Biochemist: The target is coenzyme PQQ synthesis protein D (PqqD) from Streptomyces: MAAPHPFGPEAVPRRSMSARMRKFRGKLIVANGPHAVELDEIGTFVFKRVDGQATVQGIAEQLAAEYDVSVQVAAEDIGELLADLAGSGVVEATAP

The starting binder is a nanobody: EVQLVESGGGLVRAGGSLRLSCAASLRTFFRRFYTRGWFRQDPGKEREFVAAIRLSDGSTSYPDSVKGRFTISKDNARNAVYLQMNNLKPEDTAVYYCAVKIPRRGPSGPYRYWGQGTQVTVSS

Folding the sequences together gives this model.
């Protein structure tokens, strides 16, 4: 079982008001102050859908439609990314 | 960036065995989305697919030329894949490359990341 975090399947992630984005060498870098995270192709796909409306499950369904993985694997990996971004102050969960 | 390092190549007599390893510096997230593959190439010829393993579910794929003799496996803790090659034949002599792709649905894209290769030589 992964470590507890607030981004289970029904969680609704949103971007922090203080988060900033920039592109560098074709990659998306998201930051809050000194804390920056470089997102690869899949991380970028997920982050673009973090809008305070879509659930983790909903984003996972979109990801599994594009990539040959199960929705369950997608949701678990999305949750881990979002937990890390929340630790850096880039995203936060909203109550469903 | 994915970085791949092959090891375990060498000289072996026909009928022998070798185990190749490929360590990868996969990104922290979405590691299970990758497919890891092995290819081989003789000088002047196109690369030949040898084996693949999908990290999300462990499913494997082999061409007929190596089925039953070669086995691909993974070690998620070490971010490594292995190719066990048994009953080696002189025609298995080649440079072996490990490779990685992200399998999109529909028409699959090519393997995007490649190692530098390791030589396998099978003597009669």
């Amino acid at each position: 079982m992964a470590a507890p975090h607030p981004f289970g399947p029904e969680a609704v992630p949103r971007r922090s008001m203080s988060a900033r984005m920039r592109k560098f060498r074709g990659k998306l870098i998201v930051a809050n102050g000194p804390h920056a995270v470089e997102l690869d192709e899949i991380g970028t796909f997920v982050f673009k859908r973090v809008d305070g409306q879509a659930t983790v499950q909903g984003i996972a369904e979109q990801l599994a439609a594009e990539y040959d993985v199960s929705v369950q694997v997608a949701a678990e990996d999305i949750g881990e990314l979002l937990a890390d971004l929340a630790g850096s102050g880039v995203v936060e969960a909203t109550a469903p | 960036e994915v970085q791949l390092v092959e090891s375990g190549g060498g000289l072996v007599r026909a009928g022998g065995s070798l185990r190749l390893s490929c360590a990868a510096s996969l990104r922290t997230f979405f590691r299970r989305f990758y497919t890891r593959g092995w290819f081989r190439q003789d000088p002047g010829k196109e690369r030949e697919f040898v084996a693949a393993i999908r990290l999300s579910d462990g499913s494997t794929s082999y061409p007929d030329s190596v089925k039953g003799r070669f086995t691909i496996s993974k070690d998620n803790a070490r971010n490594a894949v292995y190719l066990q090659m048994n009953n080696l034949k002189p025609e298995d002599t080649a440079v072996y490359y490990c490779a990685v792709k992200i399998p999109r649905r529909g028409p699959s894209g090519p393997y995007r990341y490649w190692g530098q290769g390791t030589q396998v030589t099978v003597s009669s």

How does it sit?

Structural biologist: Numbering the nanobody sequentially, its CDR1 residues F29, F30, R32 and F33 lie against the target's helices. R54 in CDR2 and residues 102 to 105 in CDR3 gather around the target's Y67 and D68. All structures and outcomes here are computed, not measured.

Biochemist: Take the binder mutation R32Y. The arginine touches the target's V73 and forms salt bridges with E76 and D77.

Structural biologist: Predicted binding is greatly reduced, and no reliable pose emerges. Tyrosine presumably cannot replace a positive charge beside those carboxylates.

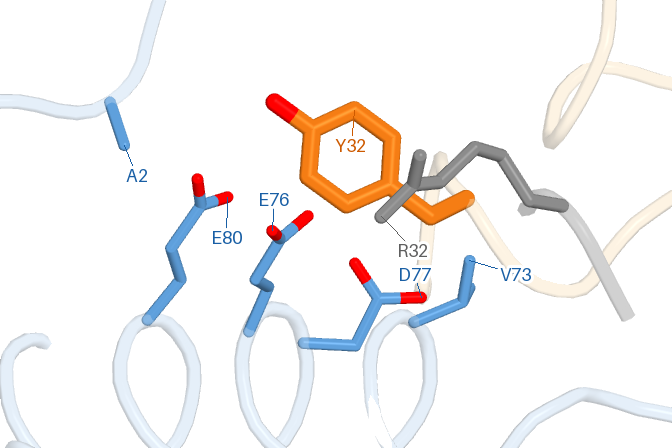
R32Y near target V73, E76 and D77, with the old side chain gray, the new one orange and target residues blue. Here and below, any dashes link polar atoms that lie close in one sampled model; the discussion ignores those that don't recur across predictions.

Biochemist: What about R32E+R54G+I102Q? Besides R32's contacts, R54 pairs with the target's D68, and I102 rests on its I42 and Y67.

Structural biologist: Predicted affinity falls steeply, leaving the pose uncertain. Removing positive charges and adding a negative one probably suits this acidic surface poorly, though the mutations' effects are inseparable.

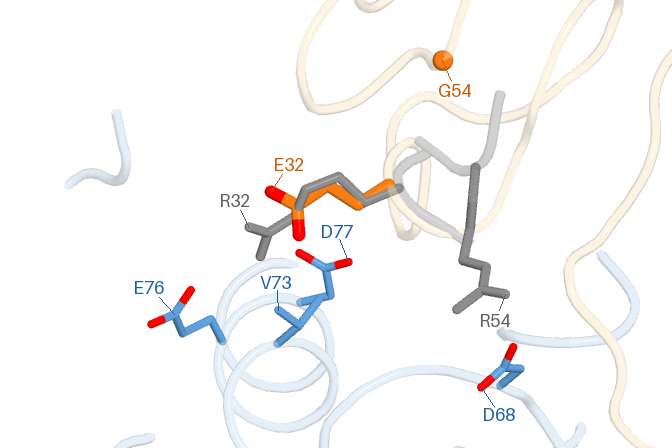
R32E+R54G with target D68, V73, E76 and D77.

Biochemist: And F30Y? That ring nestles among the target's I42, V46, D77, I78 and L81.

Structural biologist: The modelled interface deteriorates. Y30 only grazes E80, and the neighboring F29 loses its packing, despite new salt bridges elsewhere. The largely hydrophobic pocket seems not to accommodate a hydroxyl.

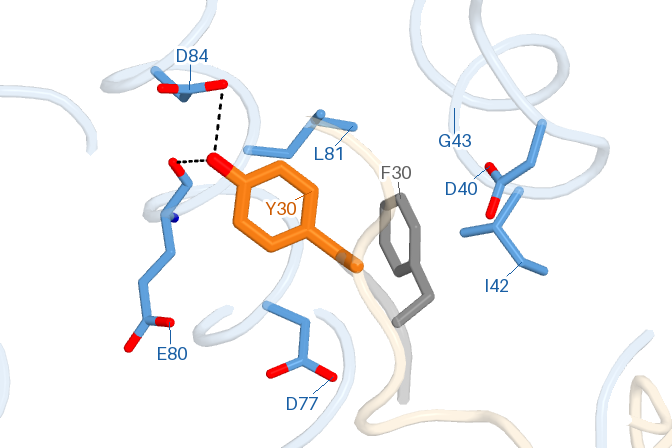
F30Y with target I42, D77, E80 and L81.

Biochemist: Consider R27Q+F33G+R54F. R27 brushes the target's E38 and D40, F33 contacts I42, L63, Y67, V69, A74 and D77, and R54 pairs with D68.

Structural biologist: This candidate is predicted to bind far more weakly, with no dependable placement. Deleting a well-packed ring could be costly, but so could losing the arginines.

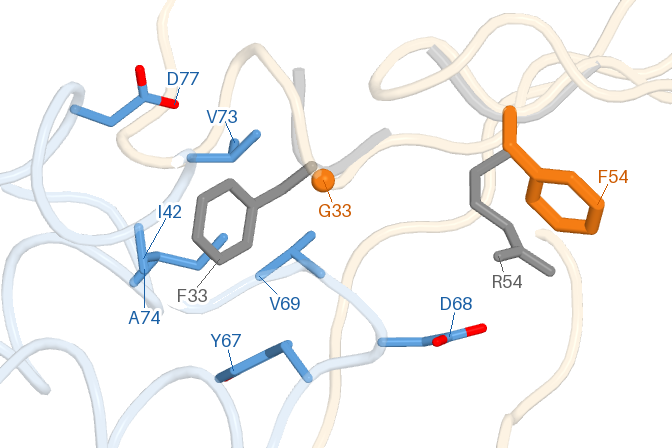
F33G+R54F laid onto the earlier design's pose, with target I42, Y67, D68 and V69.

Biochemist: How about S56Y in CDR2? The serine hardly reaches the target's D68, V69 and V73.

Structural biologist: Predicted binding is improved, making this the incumbent. Y56 lies against those residues and S70, while the binder's T28 gains a hydrogen bond to D40. The added contact may help.

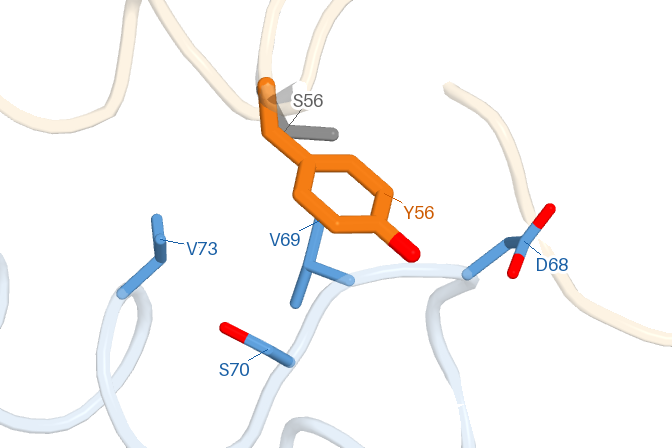
S56Y with target D68, V69, S70 and V73.

Biochemist: On that background, F29L? The phenylalanine covers the target's E80, L81 and D84.

Structural biologist: It is predicted to diminish binding sharply, and the pose becomes unreliable. Leucine is hydrophobic too, but perhaps lacks the breadth to cover this helix surface.

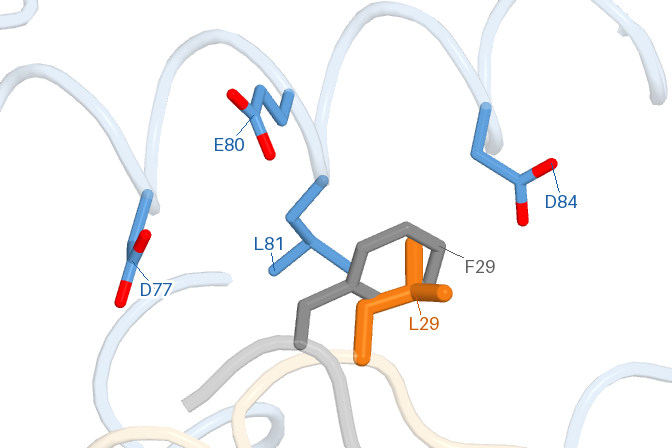
F29L with target E80, L81 and D84.

Biochemist: And F29G, at the same spot?

Structural biologist: Predicted affinity again falls a long way, without a credible pose. Glycine offers no side chain, so both results suggest the ring matters.

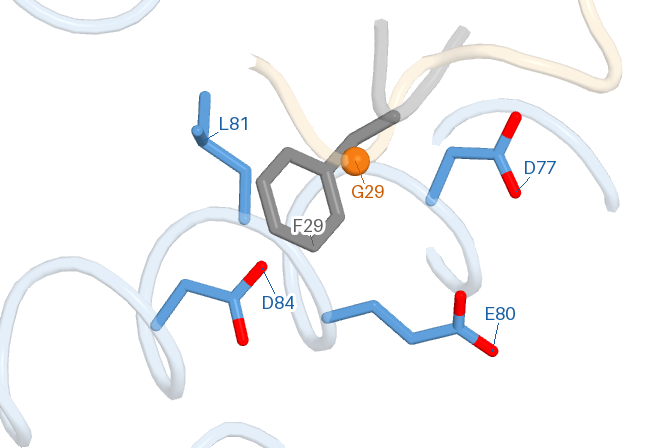
F29G with target E80, L81 and D84.

Biochemist: In CDR3, P103 makes a backbone hydrogen bond with the target's D68 backbone. What does P103S do?

Structural biologist: The modelled interface improves, and S103 joins Y56 in the incumbent. The backbone bond persists. The binder's R27 settles against D40 and R105 bonds to V69's backbone, while T28 and R104 lose hydrogen bonds. Serine may let the loop relax, but these exchanges don't clearly explain the gain.

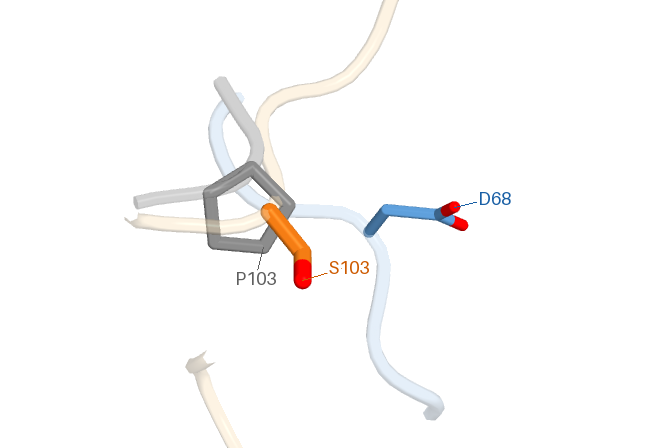
P103S with target D68.

Biochemist: Next is R27M+F30L+R32N. R27 now pairs with the target's E38 and touches D40, F30 fills its pocket, which now includes G43, and R32 bridges to E76 and D77.

Structural biologist: Predicted binding is much reduced. M27 has no lasting contact, L30 reaches only I42 and D77, and N32 touches V73 and hydrogen-bonds to D77. Lost charge pairing and an underfilled pocket could both contribute.

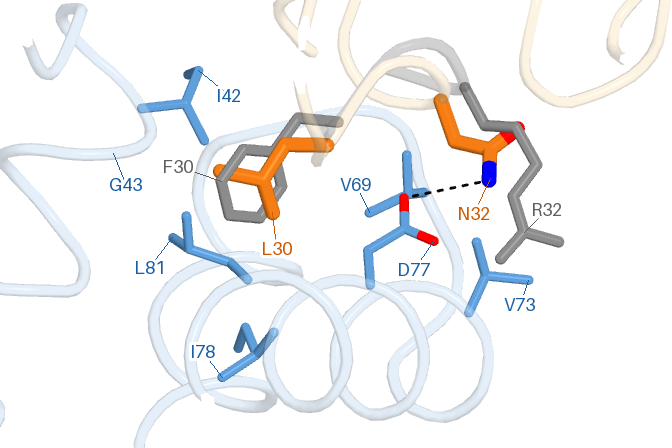
F30L+R32N with target I42, V73, D77 and L81.

Biochemist: What about F30Y in this incumbent, with the phenylalanine in that same pocket?

Structural biologist: It is predicted to bind much more weakly. Y30 keeps I42 and L81 but loses G43, V46, D77 and I78, and the binder's R105 loses its salt bridge to D68. The hydroxyl apparently prevents deep seating.

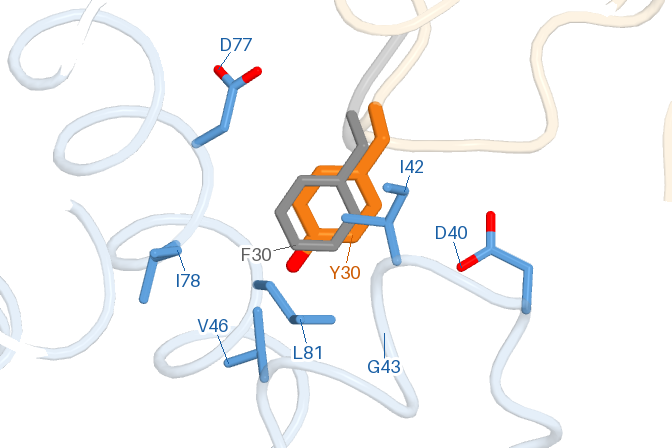
F30Y with target I42, V46, I78 and L81.

Biochemist: And R32V, replacing the arginine that meets the target's V73, E76 and D77?

Structural biologist: The modelled interface deteriorates severely. Valine merely skims V69, V73 and D77, and the salt bridges disappear. As with tyrosine, the missing charge is a likely cause.

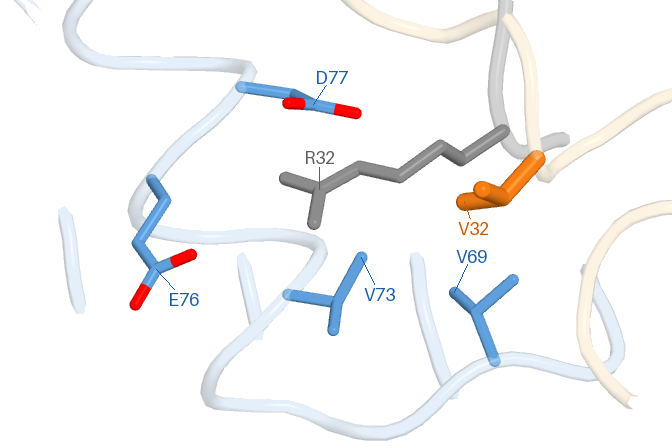
R32V with target V69, V73, E76 and D77.

Biochemist: Take R27L+F33H+S103M. R27 meets the target's E38 and D40, F33 sits between I42 and the Y67 loop, and S103 bonds to D68's backbone.

Structural biologist: Predicted affinity drops substantially. L27 only brushes D40. H33 retains I42, L63 and V69 and hydrogen-bonds to D77, but loses Y67 and A74. M103 keeps the backbone bond and packs against D68. A polar ring may suit that hydrophobic site poorly, though no mutation is isolated.

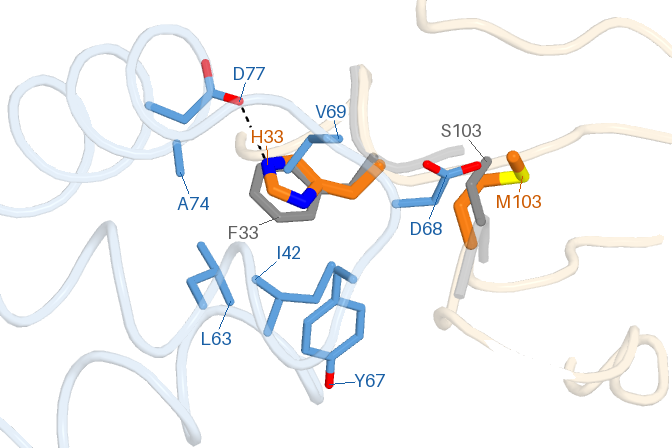
F33H+S103M with target I42, L63, Y67, D68 and D77.

Biochemist: What of L55W+Y56A+P107D? Y56 rests on the target's V69, S70 and V73, while L55 and P107 have no consistent contact.

Structural biologist: The combination is predicted to boost binding and becomes the incumbent. Neither W55 nor D107 steadily touches the target, and A56 just grazes V69. Elsewhere, T28 regains its bond to D40 and I102 meets E41, while R27 and R105 give up some contact. The contacts don't explain the gain, though Y56's packing appears dispensable here.

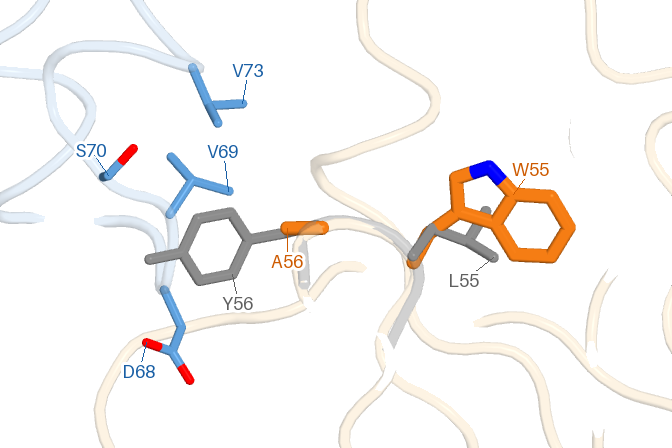
Y56A+L55W with target D68, V69, S70 and V73.

Biochemist: Then F33L? The ring still contacts the target's I42, L63, Y67, V69, A74 and D77.

Structural biologist: Predicted binding is strongly reduced. Leucine keeps the other partners but misses A74 and D77, suggesting that the site needs phenylalanine's reach as well as its hydrophobicity.

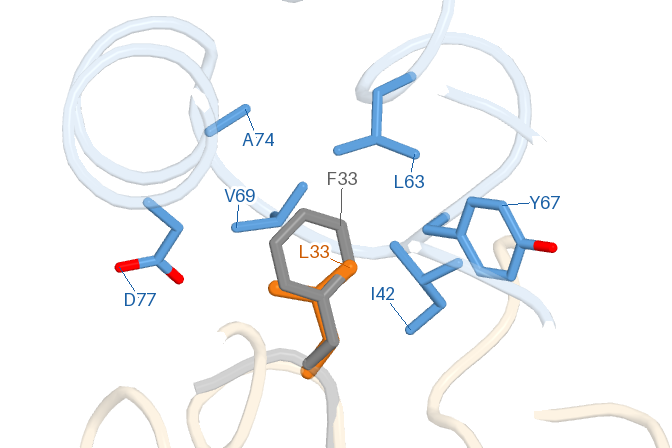
F33L with target I42, L63, Y67, A74 and D77.

Biochemist: And F30I, in the pocket lined by the target's I42, G43, V46, D77, I78 and L81?

Structural biologist: Predicted affinity plunges, and no trustworthy pose results. A shorter, branched side chain probably cannot fill space suited to a flat ring.

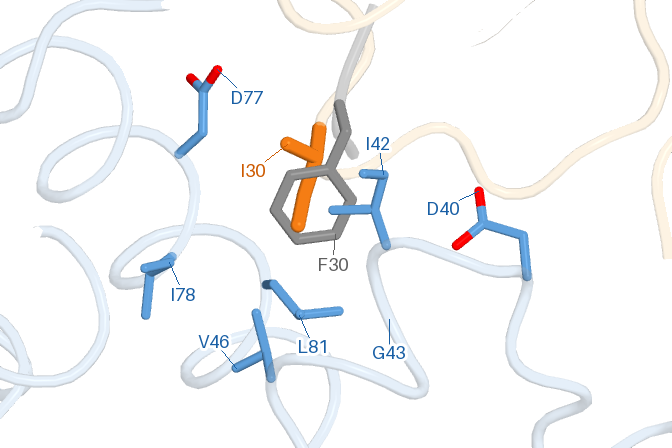
F30I with target I42, V46, I78 and L81.

Biochemist: How does F30Y fare on this background, replacing the same ring?

Structural biologist: It is predicted to diminish binding greatly, this time with the pose unresolved. Tyrosine's poor showing across backgrounds suggests the pocket itself disfavors the hydroxyl.

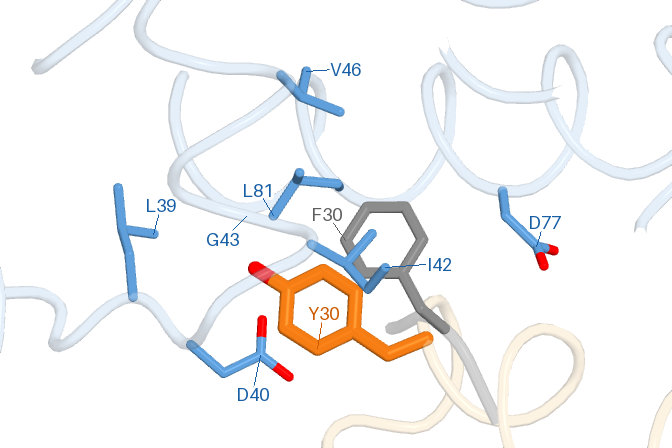
F30Y with target I42, G43, V46 and L81.

Biochemist: Which design comes out best overall?

Structural biologist: The one carrying L55W+S56A+P103S+P107D relative to the start. It is predicted to bind far more tightly, with a confidently modelled interface.

Its sequence is: EVQLVESGGGLVRAGGSLRLSCAASLRTFFRRFYTRGWFRQDPGKEREFVAAIRWADGSTSYPDSVKGRFTISKDNARNAVYLQMNNLKPEDTAVYYCAVKISRRGDSGPYRYWGQGTQVTVSS

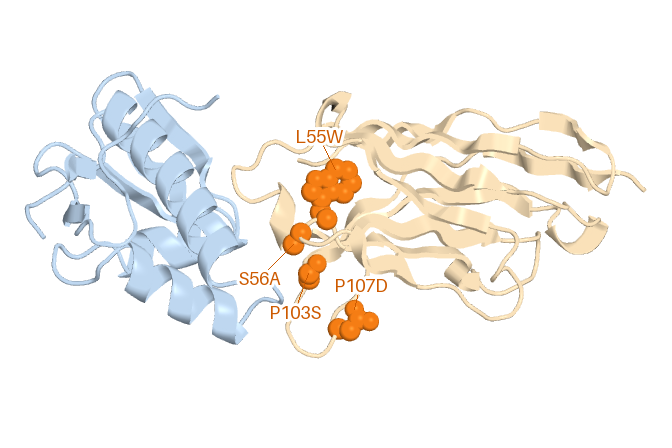
The final complex, with the target pale blue, the binder pale orange and side chains differing from the start as orange spheres.

Biochemist: So what does this target want?

Structural biologist: The predictions favor phenylalanines in CDR1: F29 over the target's L81, F30 among I42, V46 and I78, and F33 against L63, Y67 and V69. They also favor arginine at binder position 32, facing E76 and D77. The best model adds R54 paired with D68, R104 paired with E41, and backbone bonds from S103 and R105 to D68 and E66, although those contacts are not tested in isolation.

Room for change appears at binder positions 55, 56, 103 and 107, with serine preferred over proline at 103. The predictions argue against shrinking the phenylalanines, adding a hydroxyl at 30, or removing the positive charge at 32.